Q: What are the two sequences?

A: The target is yeast Altered inheritance rate of mitochondria protein 29: MSNQTAFDFNQEEPLTSSSTPLTSCTITVRVIKSFPYRNVKNIIFHDYDLMTKSPQDLFEDSMKYININGSFRPFRNVKYDTLKVYTHAHGSKTVNLVINFEHDDDPKWLLDINESDKKLSDYFIENETEISLYKLDDYITYKANPEEKW

The starting 73-residue minibinder is: MKEVFRRIREYYEERYRNAPLGERKRVLREARRAVRAVPGLSERDKDDMADNIAMTIEEKVEEEDRRTGRAAQ

Structure prediction before any mutation:
Amino acid sequence: MSNQTAFDFNQEEPLTSSSTPLTSCTITVRVIKSFPYRNVKNIIFHDYDLMTKSPQDLFEDSMKYININGSFRPFRNVKYDTLKVYTHAHGSKTVNLVINFEHDDDPKWLLDINESDKKLSDYFIENETEISLYKLDDYITYKANPEEKW
Amino acid sequence: MKEVFRRIREYYEERYRNAPLGERKRVLREARRAVRAVPGLSERDKDDMADNIAMTIEEKVEEEDRRTGRAAQ
């Protein structure tokens, strides 16, 4: 049976290489059903190829995951329409734990879910990036009055 | 109002923690019903609050079980 230290394998490689290939990244999509009640659940995509996947692909993969996986059943009654970078792997800590209120008009942070030609690597996205998936109208309402109800 | 929801969460969290694994989904359904019975909430608020409470109970107890190894029992 495999050794736990062998699972750590080749630690000398991590010391000489600082980046994961853009073709095999781990990406987190933070699905936000509710801002005031902080109903957030994460999808973690492994081995995600940022060089071939578009914003449209990410949206479709996320919706498929939500509709197939039983633990996401409570999240199916929201018309999600917006993808926006939440945090970069090496980014600054945000003040709001639900959503990043900054960068609403930055084309590197706000993804167009209908974009099929540009690739995720064209955005401010790399390994271990967290991206929020939400309904824009709910975000606008919350940003105007960010009251936490729970 | 928040006091009512805190009492609901605490009551069902304890029941969830102590329930046999096969009964845990039922405990969460009961917690959701209790939240929805609280007057003065819109349907959207009932849905969101019930989901938050059920998710919070599940996440907390499952994390406790992983940390203590109780899930193996």

Q: Where do they meet?

A: Mainly along the binder's third helix, which faces the target's strand residues Lys33, Ser34 and Asn39, helical Pro74, Phe75 and Asp138, and loop residues Tyr37, Lys149 and Trp150. All structures and mutation effects here are computed, not measured.

Q: The first step changes binder arginine 36 to glutamate, in helix 2, with no steady target contact. Is tighter binding predicted?

A: No, it is essentially unchanged. Glutamate finds no partner either, so the starting design remains the template.

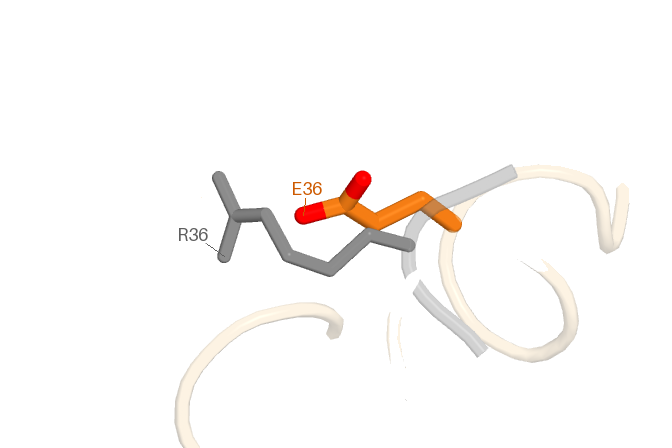
Arginine 36 to glutamate, with no target residue near enough to draw; close-ups show old side chains gray, new ones orange and target residues blue. Here and below, any dashes link polar atoms that lie close in one sampled model; some don't hold up in repeat predictions, and the text doesn't count them.

Q: Binder Arg44, in helix 3, forms a salt bridge with target Asp138. Is predicted binding better or worse after arginine 44 to phenylalanine?

A: Worse, with no reliable placement of the binder. Losing the charge pair probably explains it.

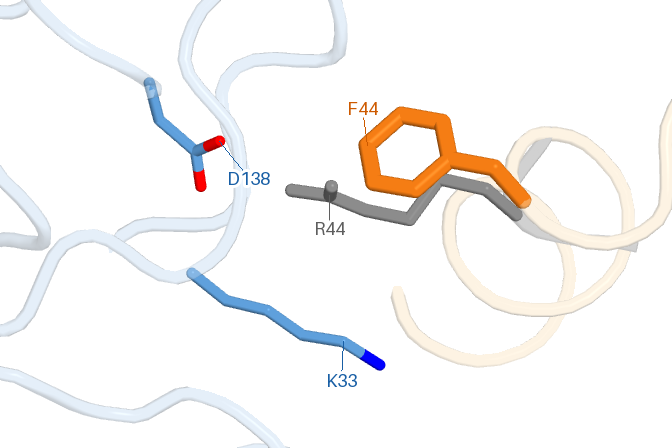
Arginine 44 to phenylalanine, overlaid on the earlier pose, with target Lys33 and Asp138.

Q: Binder Asn52 hydrogen-bonds to the target's Tyr37 backbone and Trp150, also packing against the latter. How does asparagine 52 to histidine rate?

A: Neutral in the prediction, so it is not kept. Histidine preserves those contacts and adds a hydrogen bond to target Asn39, apparently just substituting for the amide.

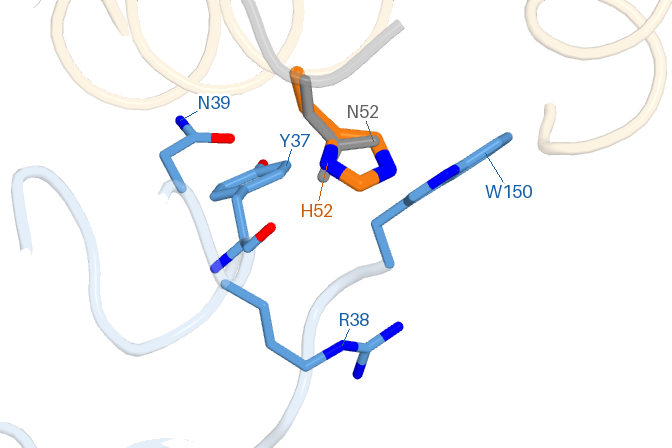
Asparagine 52 to histidine, with target Tyr37, Asn39 and Trp150.

Q: Next come arginine 9 to glutamine and leucine 21 to arginine. Binder Arg9, in helix 1, grazes target Trp150; Leu21, in helix 2, has no steady contact. Would this variant bind less well?

A: No, it is predicted to bind better and becomes the template. The contacts hardly change, leaving the gain unexplained, and neither mutation can be credited alone.

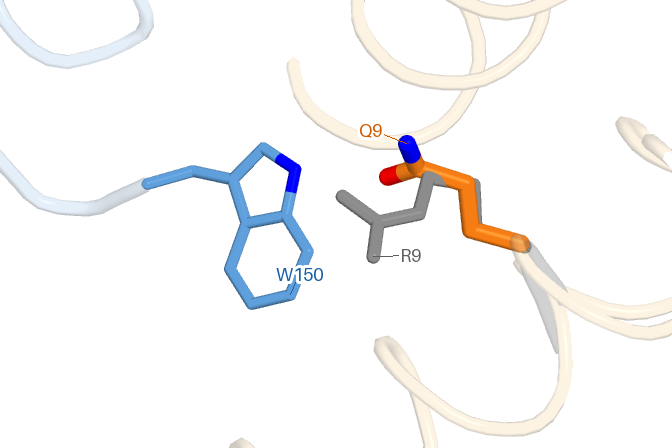
Arginine 9 to glutamine, with target Trp150.

Q: Binder Asp45 packs and hydrogen-bonds with target Tyr37 and pairs with Lys149. Does aspartate 45 to asparagine raise predicted binding?

A: It lowers it, leaving the pose uncertain. Asparagine has a similar shape but no charge, suggesting the salt bridge matters.

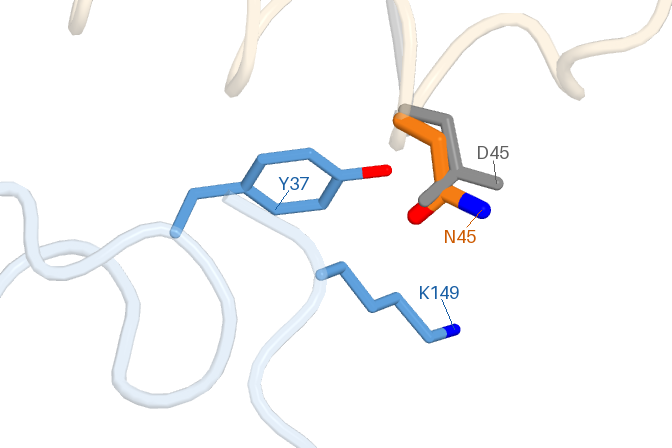
Aspartate 45 to asparagine, with target Tyr37 and Lys149.

Q: Binder Asp51 forms a salt bridge with target Lys33. Is aspartate 51 to valine expected to bind more tightly?

A: Yes, much more tightly, and this becomes the template. Valine packs against target Lys33, Asn39 and Pro74. Binder Asp48 now pairs with Lys33 and Asp47 hydrogen-bonds to target Asn77, though Asn52 loses its hydrogen bond to Trp150. The spot seems to suit nonpolar packing, with neighbors supplying the charge.

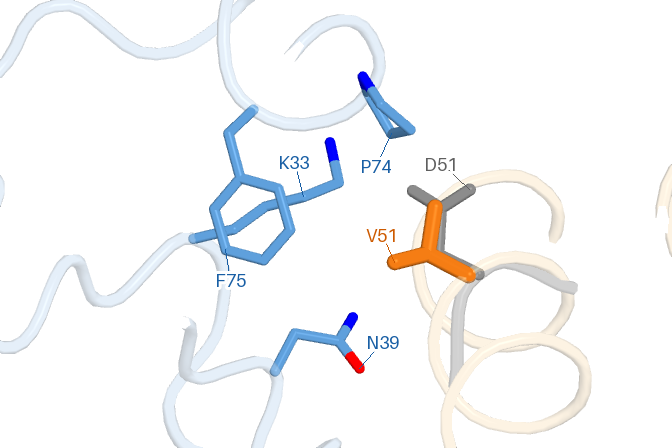
Aspartate 51 to valine, with target Lys33, Asn39, Pro74 and Phe75.

Q: Binder Phe5, in helix 1, rests against target Trp150. Better or worse after phenylalanine 5 to arginine?

A: Worse, according to the prediction. Arginine still packs there, but binder Lys2 shifts from Trp150 to target Glu148, and Asp45 loses its salt bridge to Lys149. That rearrangement may be the cost in this template.

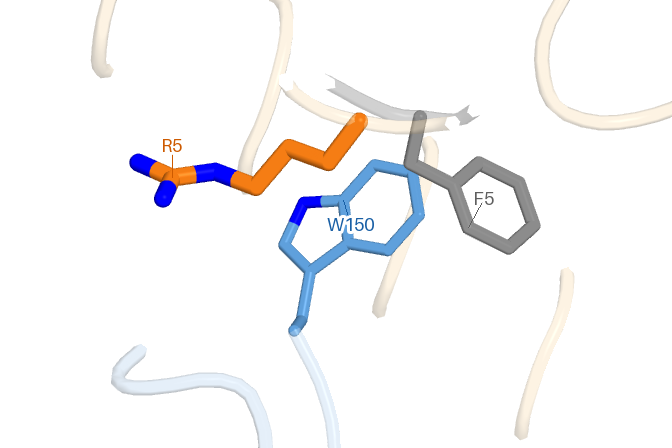
Phenylalanine 5 to arginine, with the old binder overlaid on the new pose, beside target Trp150.

Q: How would you rate aspartate 45 to leucine, aspartate 48 to tryptophan and valine 51 to glutamate together? Binder Asp45 holds target Tyr37 and Lys149; Asp48 contacts Lys33, Ser34, Tyr37 and Asn39; Val51 lies against Lys33, Asn39 and Pro74.

A: They hurt predicted binding badly, and no dependable pose emerges. Salt bridges and nonpolar packing are presumably sacrificed together, so blame cannot be divided.

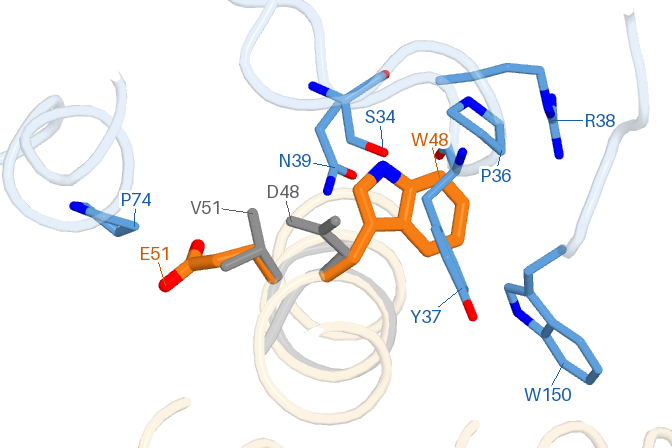
Aspartate 48 to tryptophan and valine 51 to glutamate, overlaid on the earlier pose, with target Ser34, Tyr37, Asn39 and Pro74.

Q: Take arginine 44 to aspartate, aspartate 48 to methionine and valine 51 to alanine. The old residues reach target Asp138, the Lys33 and Ser34 region, and Pro74, respectively. Would binding suffer?

A: Yes, severely in the prediction, with no trustworthy placement. Aspartate could repel Asp138, methionine cannot form a salt bridge, and alanine fills less space; any could contribute.

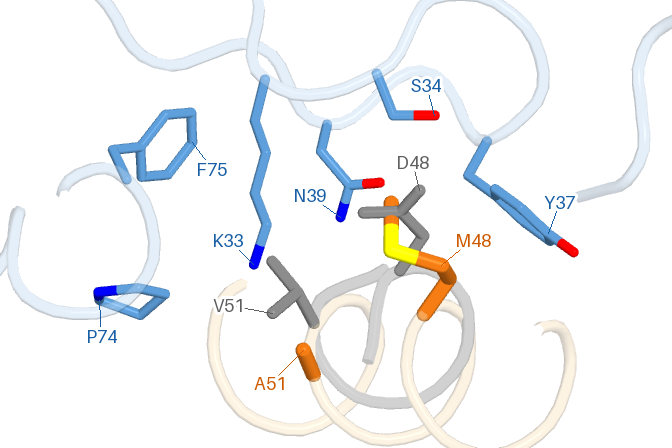
Aspartate 48 to methionine and valine 51 to alanine, with target Lys33, Ser34, Tyr37, Asn39 and Pro74.

Q: Binder Gln9 now hydrogen-bonds to target Trp150, while Asp45 still holds Tyr37 and Lys149. Do glutamine 9 to valine and aspartate 45 to phenylalanine raise binding?

A: No, predicted binding falls sharply and the pose is unresolved. This fits a need for charge at 45, though losing glutamine's hydrogen bond may also count.

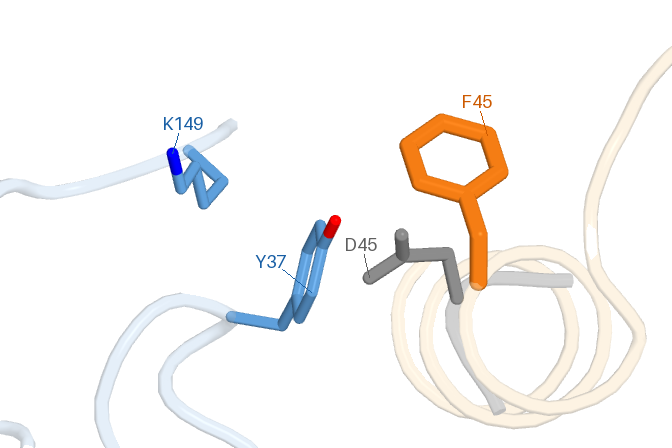
Aspartate 45 to phenylalanine, with target Tyr37 and Lys149.

Q: Binder Asp47 contacts target Lys33 and Asn77, Asp48 engages Lys33 through Asn39, and Met55 packs against Phe75. Would aspartate 47 to glutamate, aspartate 48 to serine and methionine 55 to phenylalanine tighten binding?

A: No, it is predicted to be far weaker, without a credible pose. Removing Asp48's charge is a plausible cause, but the bulkier residues at 47 and 55 could also fit poorly.

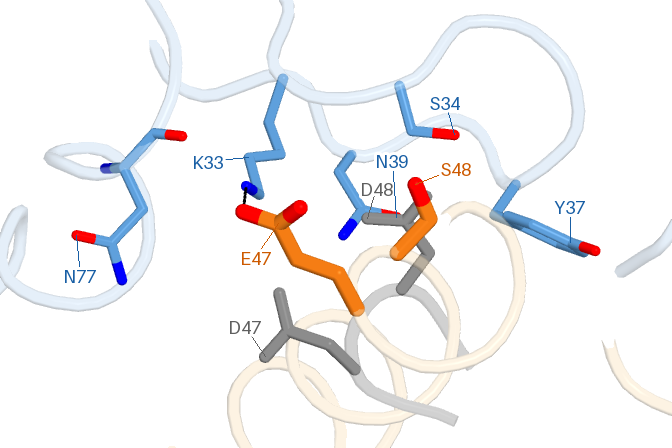
Aspartate 48 to serine and aspartate 47 to glutamate, with target Lys33, Ser34, Tyr37, Asn39 and Asn77.

Q: Back to binder Phe5, against target Trp150: better or worse after phenylalanine 5 to histidine?

A: Neither; predicted binding is similar, and the template stays. Histidine packs on Trp150 too, while binder Lys2, Met49 and Asn52 stop doing so, suggesting some flexibility around this tryptophan.

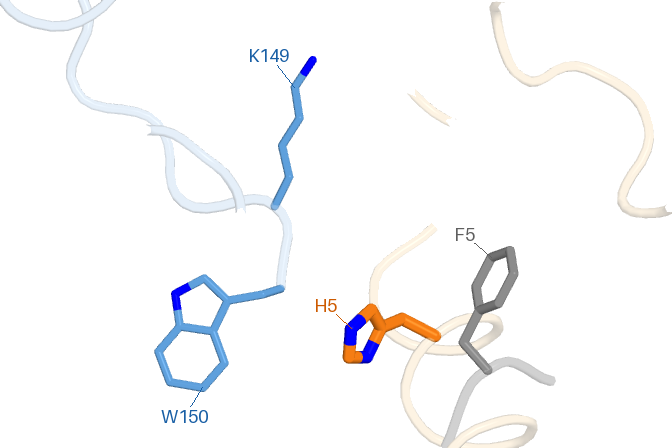
Phenylalanine 5 to histidine, with target Lys149 and Trp150.

Q: Binder Arg6 only brushes target Trp150. How does arginine 6 to proline rate?

A: It hurts greatly in the prediction. Proline and binder Gln9 pack against Trp150, while Lys2, Met49 and Ile53 lose that packing. Lacking a backbone amide hydrogen, proline probably distorts helix 1.

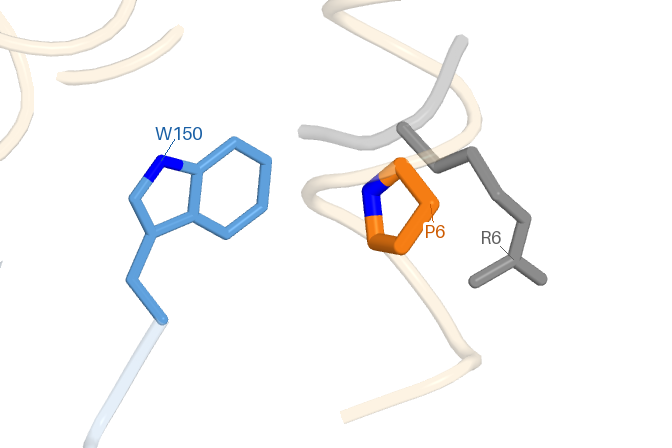
Arginine 6 to proline, with target Trp150.

Q: Consider phenylalanine 5 to arginine, glutamate 13 to lysine and arginine 36 to glutamate. Of these, only Phe5 steadily touches the target, at Trp150. Would this bind less well?

A: No, it is predicted to bind better and becomes the template. Binder Arg5 packs on Trp150, Lys2 moves to target Glu148 and Lys149, and Asn52 packs on Tyr37. Lys13 and Glu36 make no steady contact. Arg5 alone hurt and Glu36 was neutral earlier, so the gain may come from Lys13 or the combination. Unlike with Arg5 alone, Asp45 keeps its salt bridge.

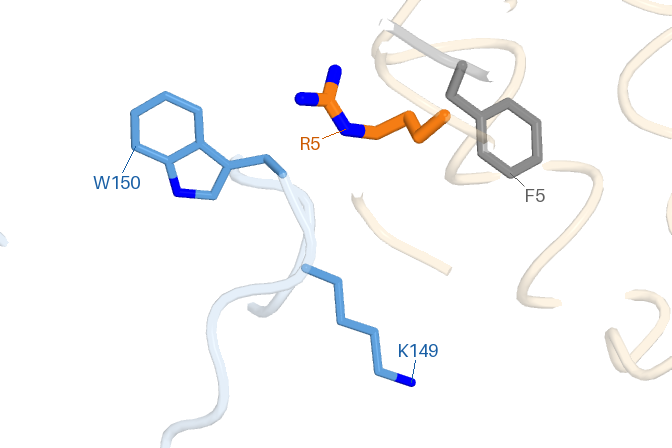
Phenylalanine 5 to arginine, with target Lys149 and Trp150.

Q: Binder Lys2 hydrogen-bonds to the target's Glu148 backbone and packs on Lys149; Ala71 has no steady contact. Do lysine 2 to arginine and alanine 71 to glycine raise binding?

A: Predicted binding is flat, so neither is kept. Arginine retains the packing and bonds to the Trp150 backbone instead, seemingly an even trade. Glycine stays uninvolved.

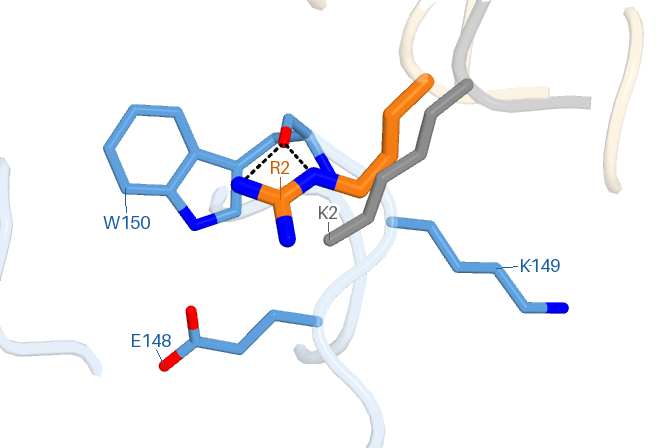
Lysine 2 to arginine, with target Glu148, Lys149 and Trp150.

Q: Binder Asp47 pairs with target Lys33 and hydrogen-bonds to Asn77. Does aspartate 47 to asparagine bind more tightly?

A: No, the prediction is weaker. Asparagine only hydrogen-bonds to Lys33; the lost salt bridge and Asn77 contact probably account for it.

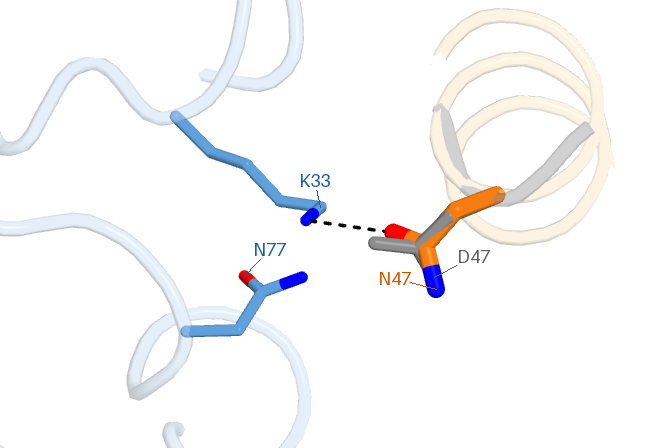
Aspartate 47 to asparagine, with target Lys33 and Asn77.

Q: Which design is best overall?

A: The template carrying Arg5, Gln9, Lys13, Arg21, Glu36 and Val51, with a confident modelled interface and far better predicted binding than the start: MKEVRRRIQEYYKERYRNAPRGERKRVLREARRAVEAVPGLSERDKDDMAVNIAMTIEEKVEEEDRRTGRAAQ

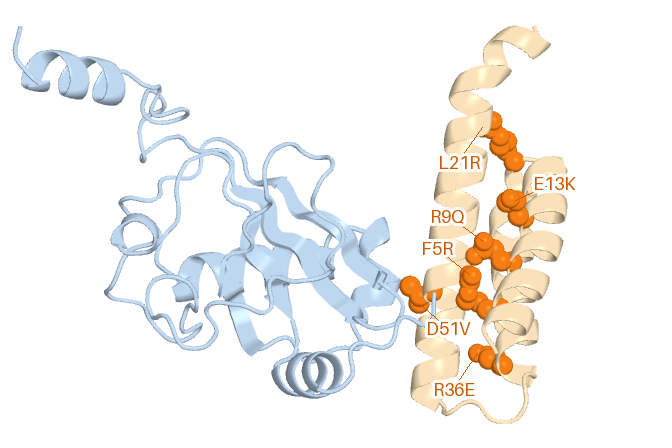
The final complex, target pale blue and binder pale orange, with changed side chains as orange spheres.

Q: What does this target want from a binder?

A: The predictions favor a helix presenting arginine at 44 to target Asp138, aspartate at 45 to Lys149 and Tyr37, and aspartates at 47 and 48 to Lys33, although 48 only changes alongside other mutations. They favor a compact nonpolar side chain, valine, at 51 against Pro74. Binder position 52 accepts asparagine or histidine for hydrogen bonding, and Met55 covers target Phe75. Position 5 packs against Trp150 with several side chains, arginine's effect depending on context. The changes to avoid are neutralizing those helix 3 charges, returning an acid to 51, and putting proline within helix 1.